# Side-chain changes in a nanobody against a bacterial nucleotidyltransferase

Our target is a bacterial nucleotidyltransferase: MSIKEIKDKLAKYFSTRPEIKVGYIFGSKAKGEKNRLSDIDVAILIDEKKATKNLSYRYKAKVLTELMGILRTQKVDLVILNESPLFLCFRVIRDGLILYSKDEIKRIRFEVKIMSRYLDRKFYYDRHVNLSLATIAKEGIL

We start from this nanobody, with each chain numbered sequentially: DVQLVESGGGLVQPGGSLRLSCAASESIANINLLAWYRQGPGEQRELVAVILSGGPAFYADSVKGRFTISRDNAKNMVYLLMSNLRPEDTAVYYCNRPEHDPWGQGTQVTVSS

This is the structural model for those sequences.
Amino acid sequence: MSIKEIKDKLAKYFSTRPEIKVGYIFGSKAKGEKNRLSDIDVAILIDEKKATKNLSYRYKAKVLTELMGILRTQKVDLVILNESPLFLCFRVIRDGLILYSKDEIKRIRFEVKIMSRYLDRKFYYDRHVNLSLATIAKEGIL
Amino acid sequence: DVQLVESGGGLVQPGGSLRLSCAASESIANINLLAWYRQGPGEQRELVAVILSGGPAFYADSVKGRFTISRDNAKNMVYLLMSNLRPEDTAVYYCNRPEHDPWGQGTQVTVSS
């Protein structure tokens, strides 16, 4: 399955779920790597009013299973951005491709929040460890 | 894989303005994060400005209020408008996606009286 086919199938799937507001592909597939054995990394931003701890874990399992079926592979990772740590959210914004957006205002607000928090945290760390001011590229190297 | 080529550098006097351009080999419409970096003589490469696909931009403190990053997804272009230039802005300027190799050749900006 080509990267274009993967993107098209994901975008169609996202459009069928009313709670999914934004969908991304990230990781090695988003960077153009052609290794067919690598995972397909998918991230979603969902309606905050429907995000609960109980709904989240059962919901995640259901969406992941549907994605595996649509993509015909078990090598799929799913990230729900609403509950994810700051660095993972930043990595999706940094590396990801936007495949679907139903709510551009929500997407922009989310991405600005993550970028602001990440840059503030990075700037604080660099100042306290007396390192040269690092670029986003340096912080992407873990 | 998208290639990004910088242009528009040159020699400019202090207080002057310059617009840098970055041409992409493929569509940038789905690329969320694009950035300008610079590297002065004997210095490490540093982030100057970042722009998200939706339009929001972020700047290093040293250039806030003087530099403006923009992108034109239809033309596959990223720009850096530099105003009120200072000698310390002298550097090779690079356009890239963070964490993506290779870097382009960059474009030299020299601010000198």
């Amino acid at each position: 399955m080509s990267i274009k086919e993967i993107k098209d199938k994901l975008a169609k799937y996202f459009s069928t779920r009313p709670e999914i507001k934004v969908g991304y592909i990230f990781g090695s597939k988003a960077k153009g790597e052609k290794n067919r054995l690598s995972d397909i990394d998918v991230a979603i931003l969902i309606d905050e009013k429907k995000a609960t701890k109980n709904l989240s874990y059962r919901y995640k399992a259901k969406v992941l299973t549907e994605l595996m079926g649509i993509l015909r592979t078990q090598k799929v990772d799913l990230v729900i951005l609403n509950e994810s740590p700051l660095f993972l959210c930043f990595r999706v914004i940094r590396d990801g491709l936007i495949l679907y957006s139903k709510d551009e205002i929500k997407r922009i607000r989310f991405e600005v929040k993550i970028m602001s928090r990440y840059l503030d945290r990075k700037f604080y760390y660099d100042r306290h460890v007396n390192l040269s001011l690092a670029t986003i590229a340096k912080e992407g190297i873990l | 894989d998208v290639q990004l080529v910088e242009s528009g550098g040159g020699l400019v006097q202090p207080g002057g303005s310059l617009r840098l351009s970055c041409a992409a080999s493929e569509s940038i419409a789905n690329i969320n994060l694009l950035a300008w970096y610079r590297q002065g003589p004997g210095e490490q490469r540093e982030l100057v400005a970042v722009i998200l696909s939706g339009g929001p931009a972020f700047y290093a403190d040293s250039v806030k209020g003087r530099f403006t990053i923009s992108r034109d997804n239809a033309k596959n272009m990223v720009y850096l408008l530099m105003s009120n230039l200072r000698p310390e802005d002298t550097a090779v300027y690079y356009c890239n996606r963070p964490e993506h190799d290779p870097w382009g050749q960059g474009t030299q900006v020299t601010v000198s009286s």

Every structure and outcome here is a computer prediction, untested by experiment.

## Variant 1

We change the binder's proline 98 to tyrosine and glutamate 99 to serine, both in CDR3. The result is expected to be a stronger binder and becomes the current lead. Tyr98 keeps proline's contact with the target's Arg94 and also reaches Phe90, while Ser99 leaves Arg94 and only grazes Asp95. The added aromatic contact plausibly explains the gain.

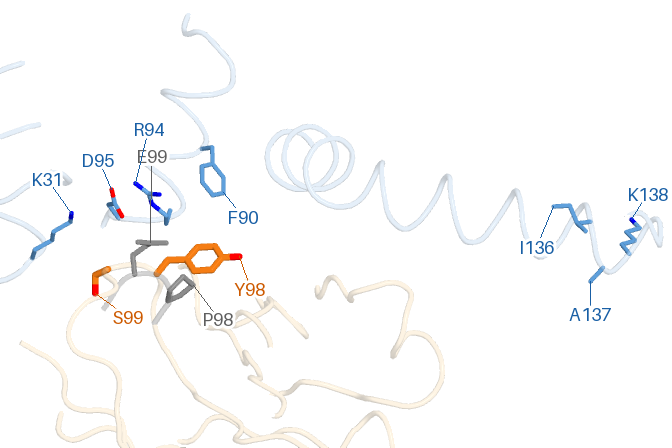
Positions 98 and 99 near the target's Phe90, Arg94 and Asp95, with old side chains gray, new ones orange and target residues blue. These views use one predicted model apiece and draw its polar contacts as dashes; the text goes by what most predictions agree on, which may be fewer bonds.

## Variant 2

Next come proline 56 to alanine in CDR2 and serine 99 back to glutamate. Binding is much more likely, by the model, and we carry both forward. Ala56 gives up most of proline's contact with the target's Ile108 and Val112, and the pose shifts. Glu99 now forms salt bridges with the target's Arg94 and Lys122 and hydrogen-bonds to Tyr118. The starting glutamate lacked these bonds, so they probably depend on the new pose.

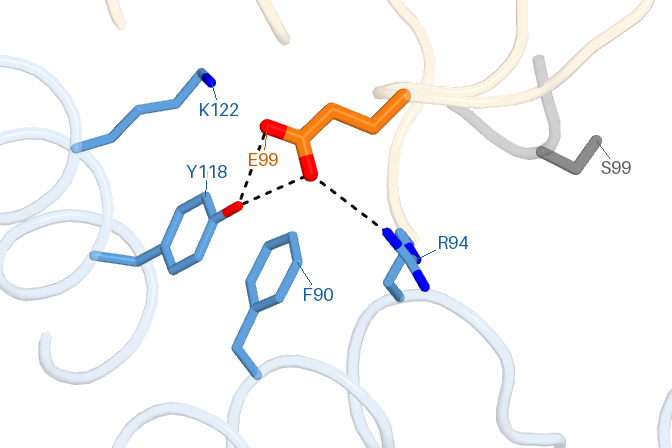
Serine 99 to glutamate near the target's Arg94, Tyr118 and Lys122, with the old binder overlaid on the new pose.

## Variant 3

We try asparagine 30 to glutamine in CDR1 and valine 50 to tyrosine in CDR2. We expect a far weaker binder, so the current lead stays. Gln30 adds hydrogen bonds to the target's Lys7 and Ile98, and Tyr50 extends from Met115 to Leu119. But the binder's Phe58 loses Met115 and Ser116, perhaps crowded out by the new ring.

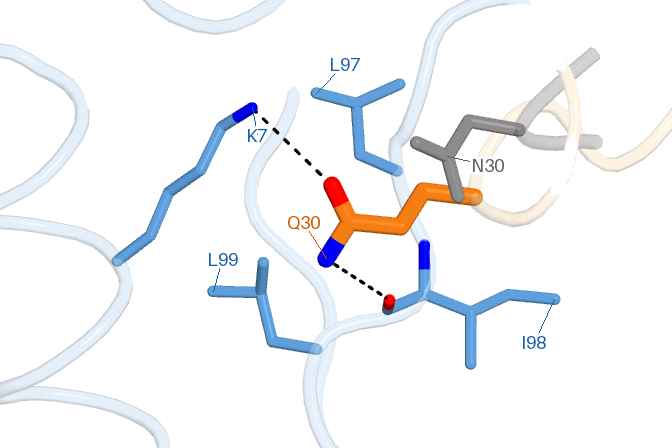
Asparagine 30 to glutamine beside the target's Lys7, Leu97 and Ile98.

## Variant 4

With phenylalanine 58 to histidine in CDR2 and tyrosine 98 to methionine, the modelled chance of binding falls sharply. His58 trades the target's Val112 and Ser116 for Phe123 and a hydrogen bond to Asp120. Met98 loses the target's Met115 and Tyr118. The pose moves, breaking Glu99's bonds to the target's Arg94 and Tyr118, so the two original rings may help position the binder.

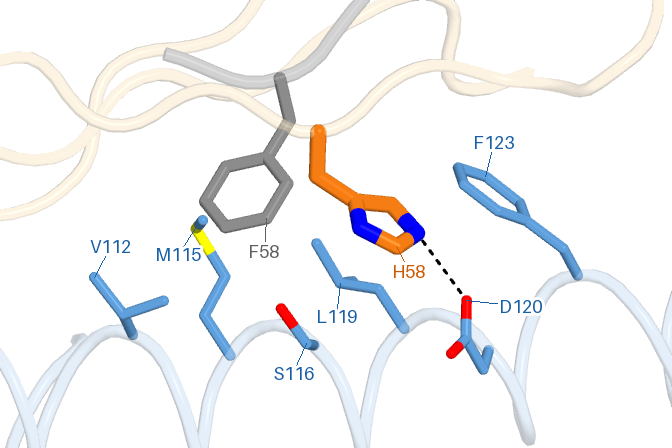
Phenylalanine 58 to histidine near the target's Met115, Leu119, Asp120 and Phe123.

## Variant 5

Now take leucine 33 to tyrosine in CDR1 and valine 50 to arginine. This is expected to be a much weaker binder. The binder's residues 33 and 98 both lose the target's Phe90. Arg50 still meets the target's Met115, but brings a charge to a nonpolar contact without gaining a salt bridge, which is probably costly.

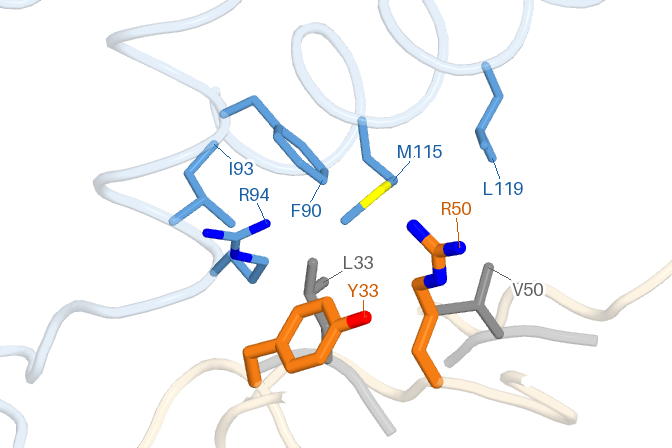
Leucine 33 to tyrosine and valine 50 to arginine near the target's Phe90, Arg94 and Met115.

## Variant 6

Changing glycine 54 to tyrosine in CDR2 and glutamate 99 to valine makes binding far less likely, by the model. Gly54 only brushed the target's Ile108, and valine cannot make Glu99's salt bridges. The model finds no reliable arrangement, so we cannot trace the cause.

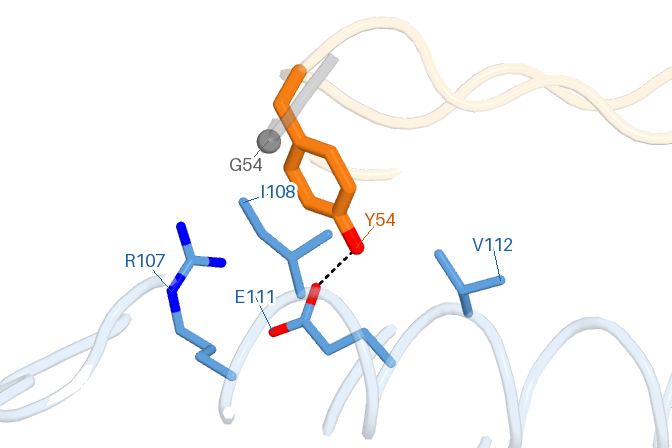
Glycine 54 to tyrosine near the target's Arg107, Ile108 and Glu111.

## Variant 7

Here we have asparagine 30 to serine and glutamate 99 to threonine. Again, we expect a much weaker binder. Ser30 only skims the target's Leu97, which asparagine rested against. Thr99, short and uncharged, holds no consistent contact, and losing the salt bridges to the target's Arg94 and Lys122 probably matters.

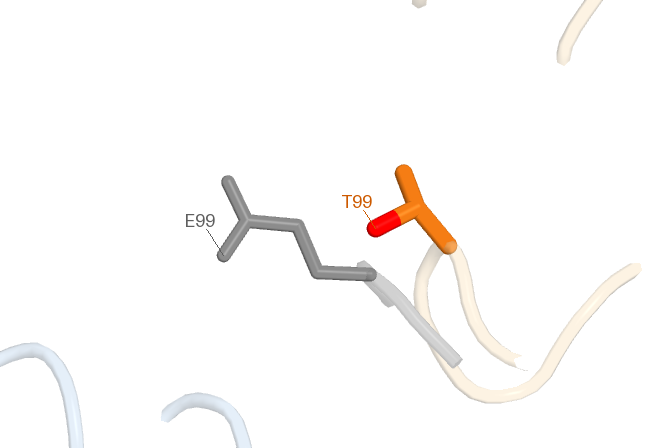
Glutamate 99 to threonine, with the old binder overlaid on the new pose and no target residue close enough to draw.

## Variant 8

We pair asparagine 32 to arginine in CDR1 with leucine 52 to tryptophan in CDR2. The model makes this far less likely to bind. Arg32 gains a salt bridge to the target's Glu111 but approaches the positive Arg107, while Trp52 adds Ile108 to leucine's contacts. The pose shifts, and the binder's Val50, Ser53 and Phe58 each lose a partner, suggesting that the extra bulk displaces them.

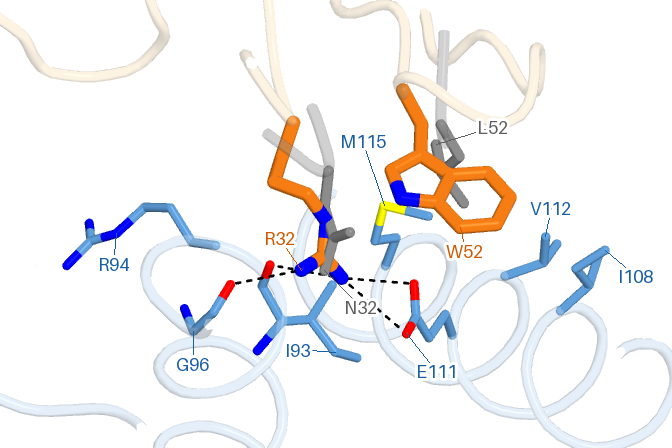
Asparagine 32 to arginine and leucine 52 to tryptophan near the target's Ile93, Glu111 and Met115.

## Variant 9

Asparagine 32 to arginine returns, now with leucine 33 to methionine. A far weaker binder is expected. In the current lead, Asn32 hydrogen-bonds to the target's Ile93 backbone, and Leu33 lies against Phe90, Arg94 and Met115. Longer side chains may fit poorly here, but the new pose is too uncertain to tell.

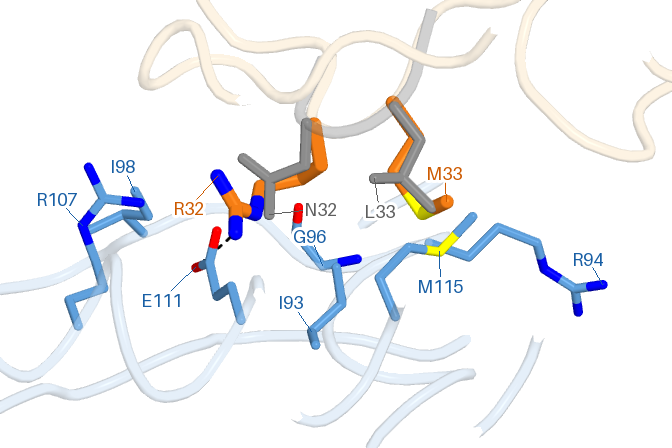
Asparagine 32 to arginine and leucine 33 to methionine near the target's Ile93, Arg94 and Met115.

## Variant 10

For serine 53 to tyrosine in CDR2 and tyrosine 98 to glutamine, the modelled likelihood of binding drops steeply. Tyr53 loses serine's hydrogen bond to the target's Arg107 and finds no lasting replacement. As the pose shifts, Gln98 leaves the target's Phe90, Met115 and Tyr118 for Arg94 and Asp95. An amide probably covers that hydrophobic patch less well than a ring.

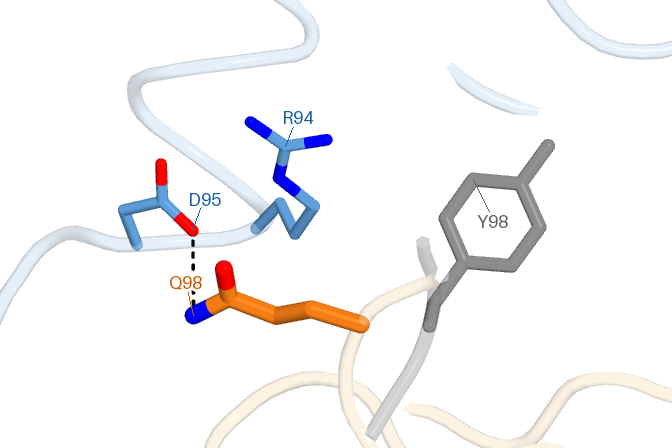
Tyrosine 98 to glutamine near the target's Arg94 and Asp95, with the old binder overlaid on the new pose.

## Variant 11

Consider leucine 52 to isoleucine and phenylalanine 58 to leucine. We expect this to be a weaker binder. Ile52 loses the target's Met115, and Leu58 loses Val112 and Ser116. Both remain hydrophobic, so shape and reach seem to matter along this helix.

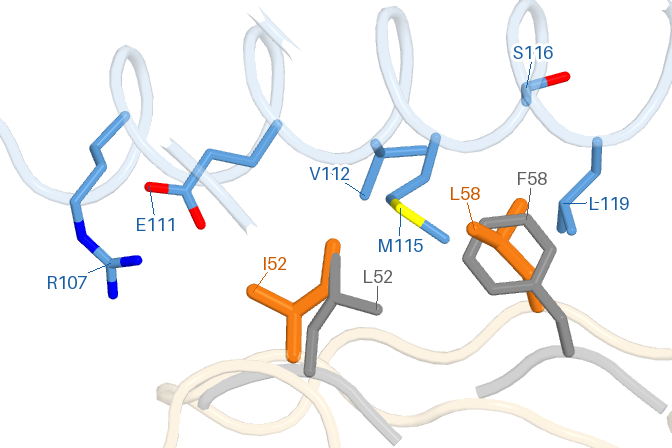
Leucine 52 to isoleucine and phenylalanine 58 to leucine near the target's Val112, Met115 and Leu119.

## Variant 12

Leucine 33 to histidine joins phenylalanine 58 to leucine, and binding becomes much less likely, by the model. Both original residues touch the target's Met115. Making one more polar and the other smaller could loosen that grip, though no dependable pose emerges to show it.

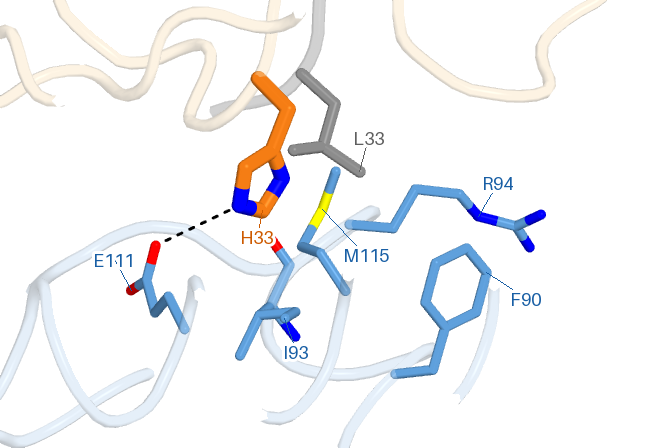
Leucine 33 to histidine near the target's Phe90, Arg94 and Met115.

## Variant 13

We turn to serine 53 to arginine and glycine 54 to serine. This is expected to be a stronger binder and takes over as the current lead. Arg53 exchanges the hydrogen bond to the target's Arg107 for contact with Ile98, and Ser54 settles against Ile108, which glycine only brushed. The added packing may outweigh having two positive arginines close together, but we cannot credit either change alone.

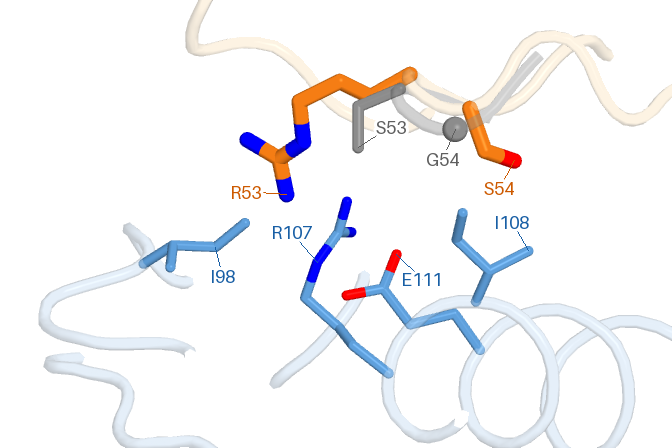
Serine 53 to arginine and glycine 54 to serine near the target's Ile98, Arg107 and Ile108.

## Variant 14

With tyrosine 98 to isoleucine and glutamate 99 to leucine, we expect a weaker binder. Ile98 keeps only the target's Phe90, losing Met115 and Tyr118. Leu99 rests against the target's Arg94, but nonpolar contact seems a poor substitute for glutamate's salt bridges and hydrogen bond.

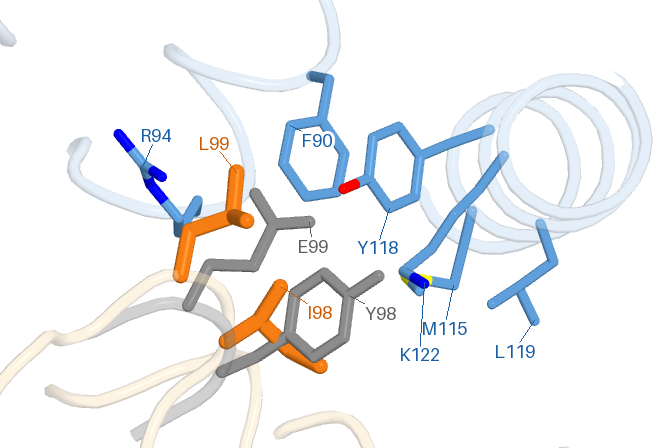
Tyrosine 98 to isoleucine and glutamate 99 to leucine near the target's Phe90, Arg94, Tyr118 and Lys122.

## Variant 15

Next are leucine 33 to phenylalanine and leucine 52 to glycine. By the model, this pair is far less likely to bind. Phe33 adds the target's Ile93, but Gly52 abandons Glu111 and Val112 and hardly reaches Met115. Removing that side chain probably leaves a gap, and the binder's Asn30, Phe58 and Tyr98 lose contacts too.

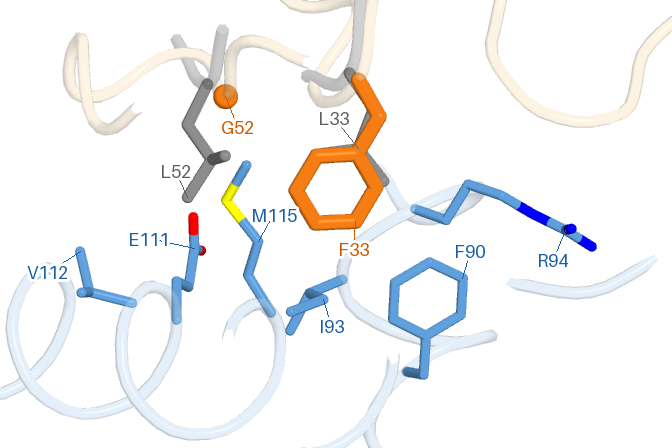
Leucine 33 to phenylalanine and leucine 52 to glycine near the target's Ile93, Val112 and Met115.

## Variant 16

We combine phenylalanine 58 to leucine with tyrosine 98 to valine, and expect a much weaker binder. Leu58 loses the target's Val112, Val98 retains only Phe90, and the binder's Glu99 loses its salt bridge to Arg94. The smaller side chains apparently cannot span what the rings covered.

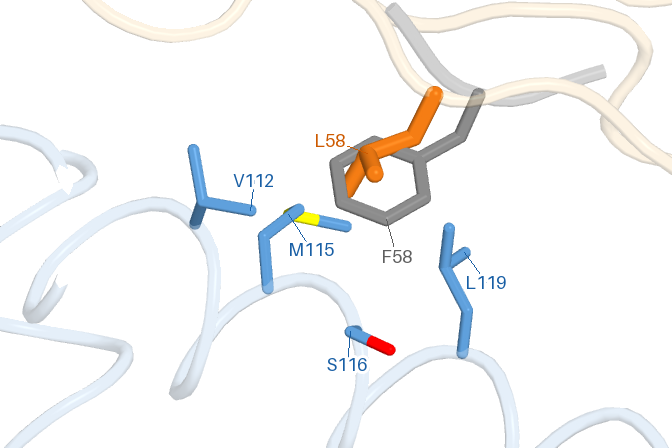
Phenylalanine 58 to leucine near the target's Val112, Met115, Ser116 and Leu119.

## Variant 17

Asparagine 30 to glutamate and leucine 33 to isoleucine leave the modelled chance of binding about the same, so we keep the current lead. Glu30 still rests against the target's Leu97. Ile33 loses Phe90 but holds the target's Arg94 and Met115, suggesting that similar size and hydrophobicity can suffice.

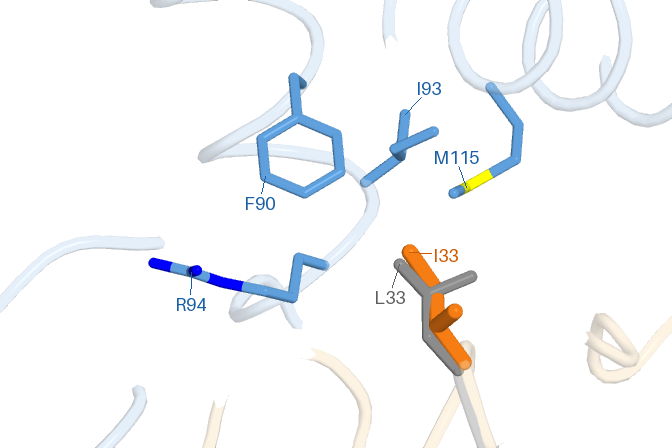
Leucine 33 to isoleucine near the target's Phe90, Arg94 and Met115.

## Variant 18

We try asparagine 32 to isoleucine and leucine 33 to arginine. A far weaker binder is expected. Isoleucine's side chain cannot make Asn32's hydrogen bonds to the target's Ile93 backbone and Glu111, and Arg33 would bring positive charge toward the target's Arg94. These explanations remain tentative because the model cannot place the binder reliably.

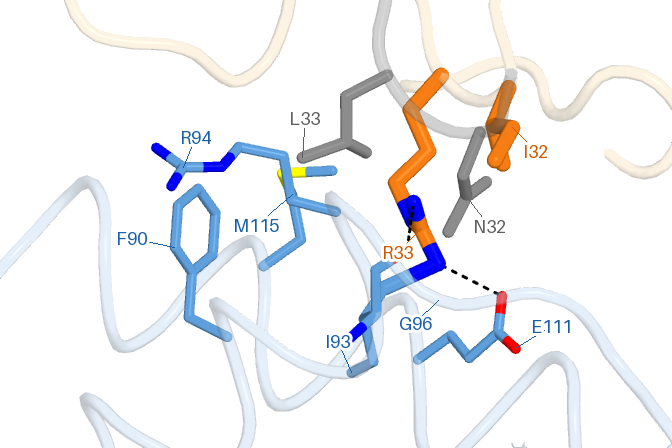
Asparagine 32 to isoleucine and leucine 33 to arginine near the target's Ile93, Arg94 and Glu111.

## What this target wants

Our best design is variant 13, which carries Arg53, Ser54, Ala56 and Tyr98. It has a confidently modelled interface and is expected to be a much stronger binder than the start.

Its sequence is: DVQLVESGGGLVQPGGSLRLSCAASESIANINLLAWYRQGPGEQRELVAVILRSGAAFYADSVKGRFTISRDNAKNMVYLLMSNLRPEDTAVYYCNRYEHDPWGQGTQVTVSS

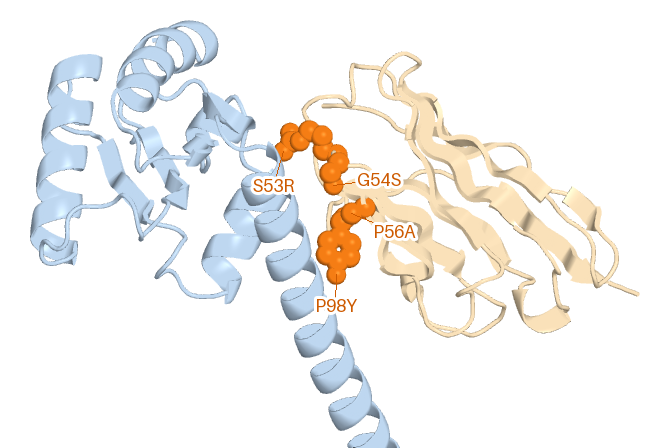
The final complex, with the target pale blue, the binder pale orange and side chains that differ from the start as orange spheres.

The predictions favor a hydrophobic cluster around the target's Met115: the binder's Val50 and Leu52, leucine or isoleucine at 33, and aromatic rings at 58 and 98. Phe58 stretches from the target's Val112 to Leu119, while Tyr98 covers Phe90 and Tyr118.

Around that cluster, they favor an acid at binder position 99, facing the target's Arg94 and Lys122, and a compact hydrogen-bonding asparagine at 32, facing Ile93 and Glu111. The binder's Arg53 and Ser54 together add contact with the target's Ile98 and Ile108.

They argue against replacing either ring, adding bulk or charge at binder positions 32, 33 and 50, or greatly resizing 52. Because changes came in pairs, each preference is an inference. And as variants 3 and 8 suggest, new contacts may not pay if they disturb the ones already there.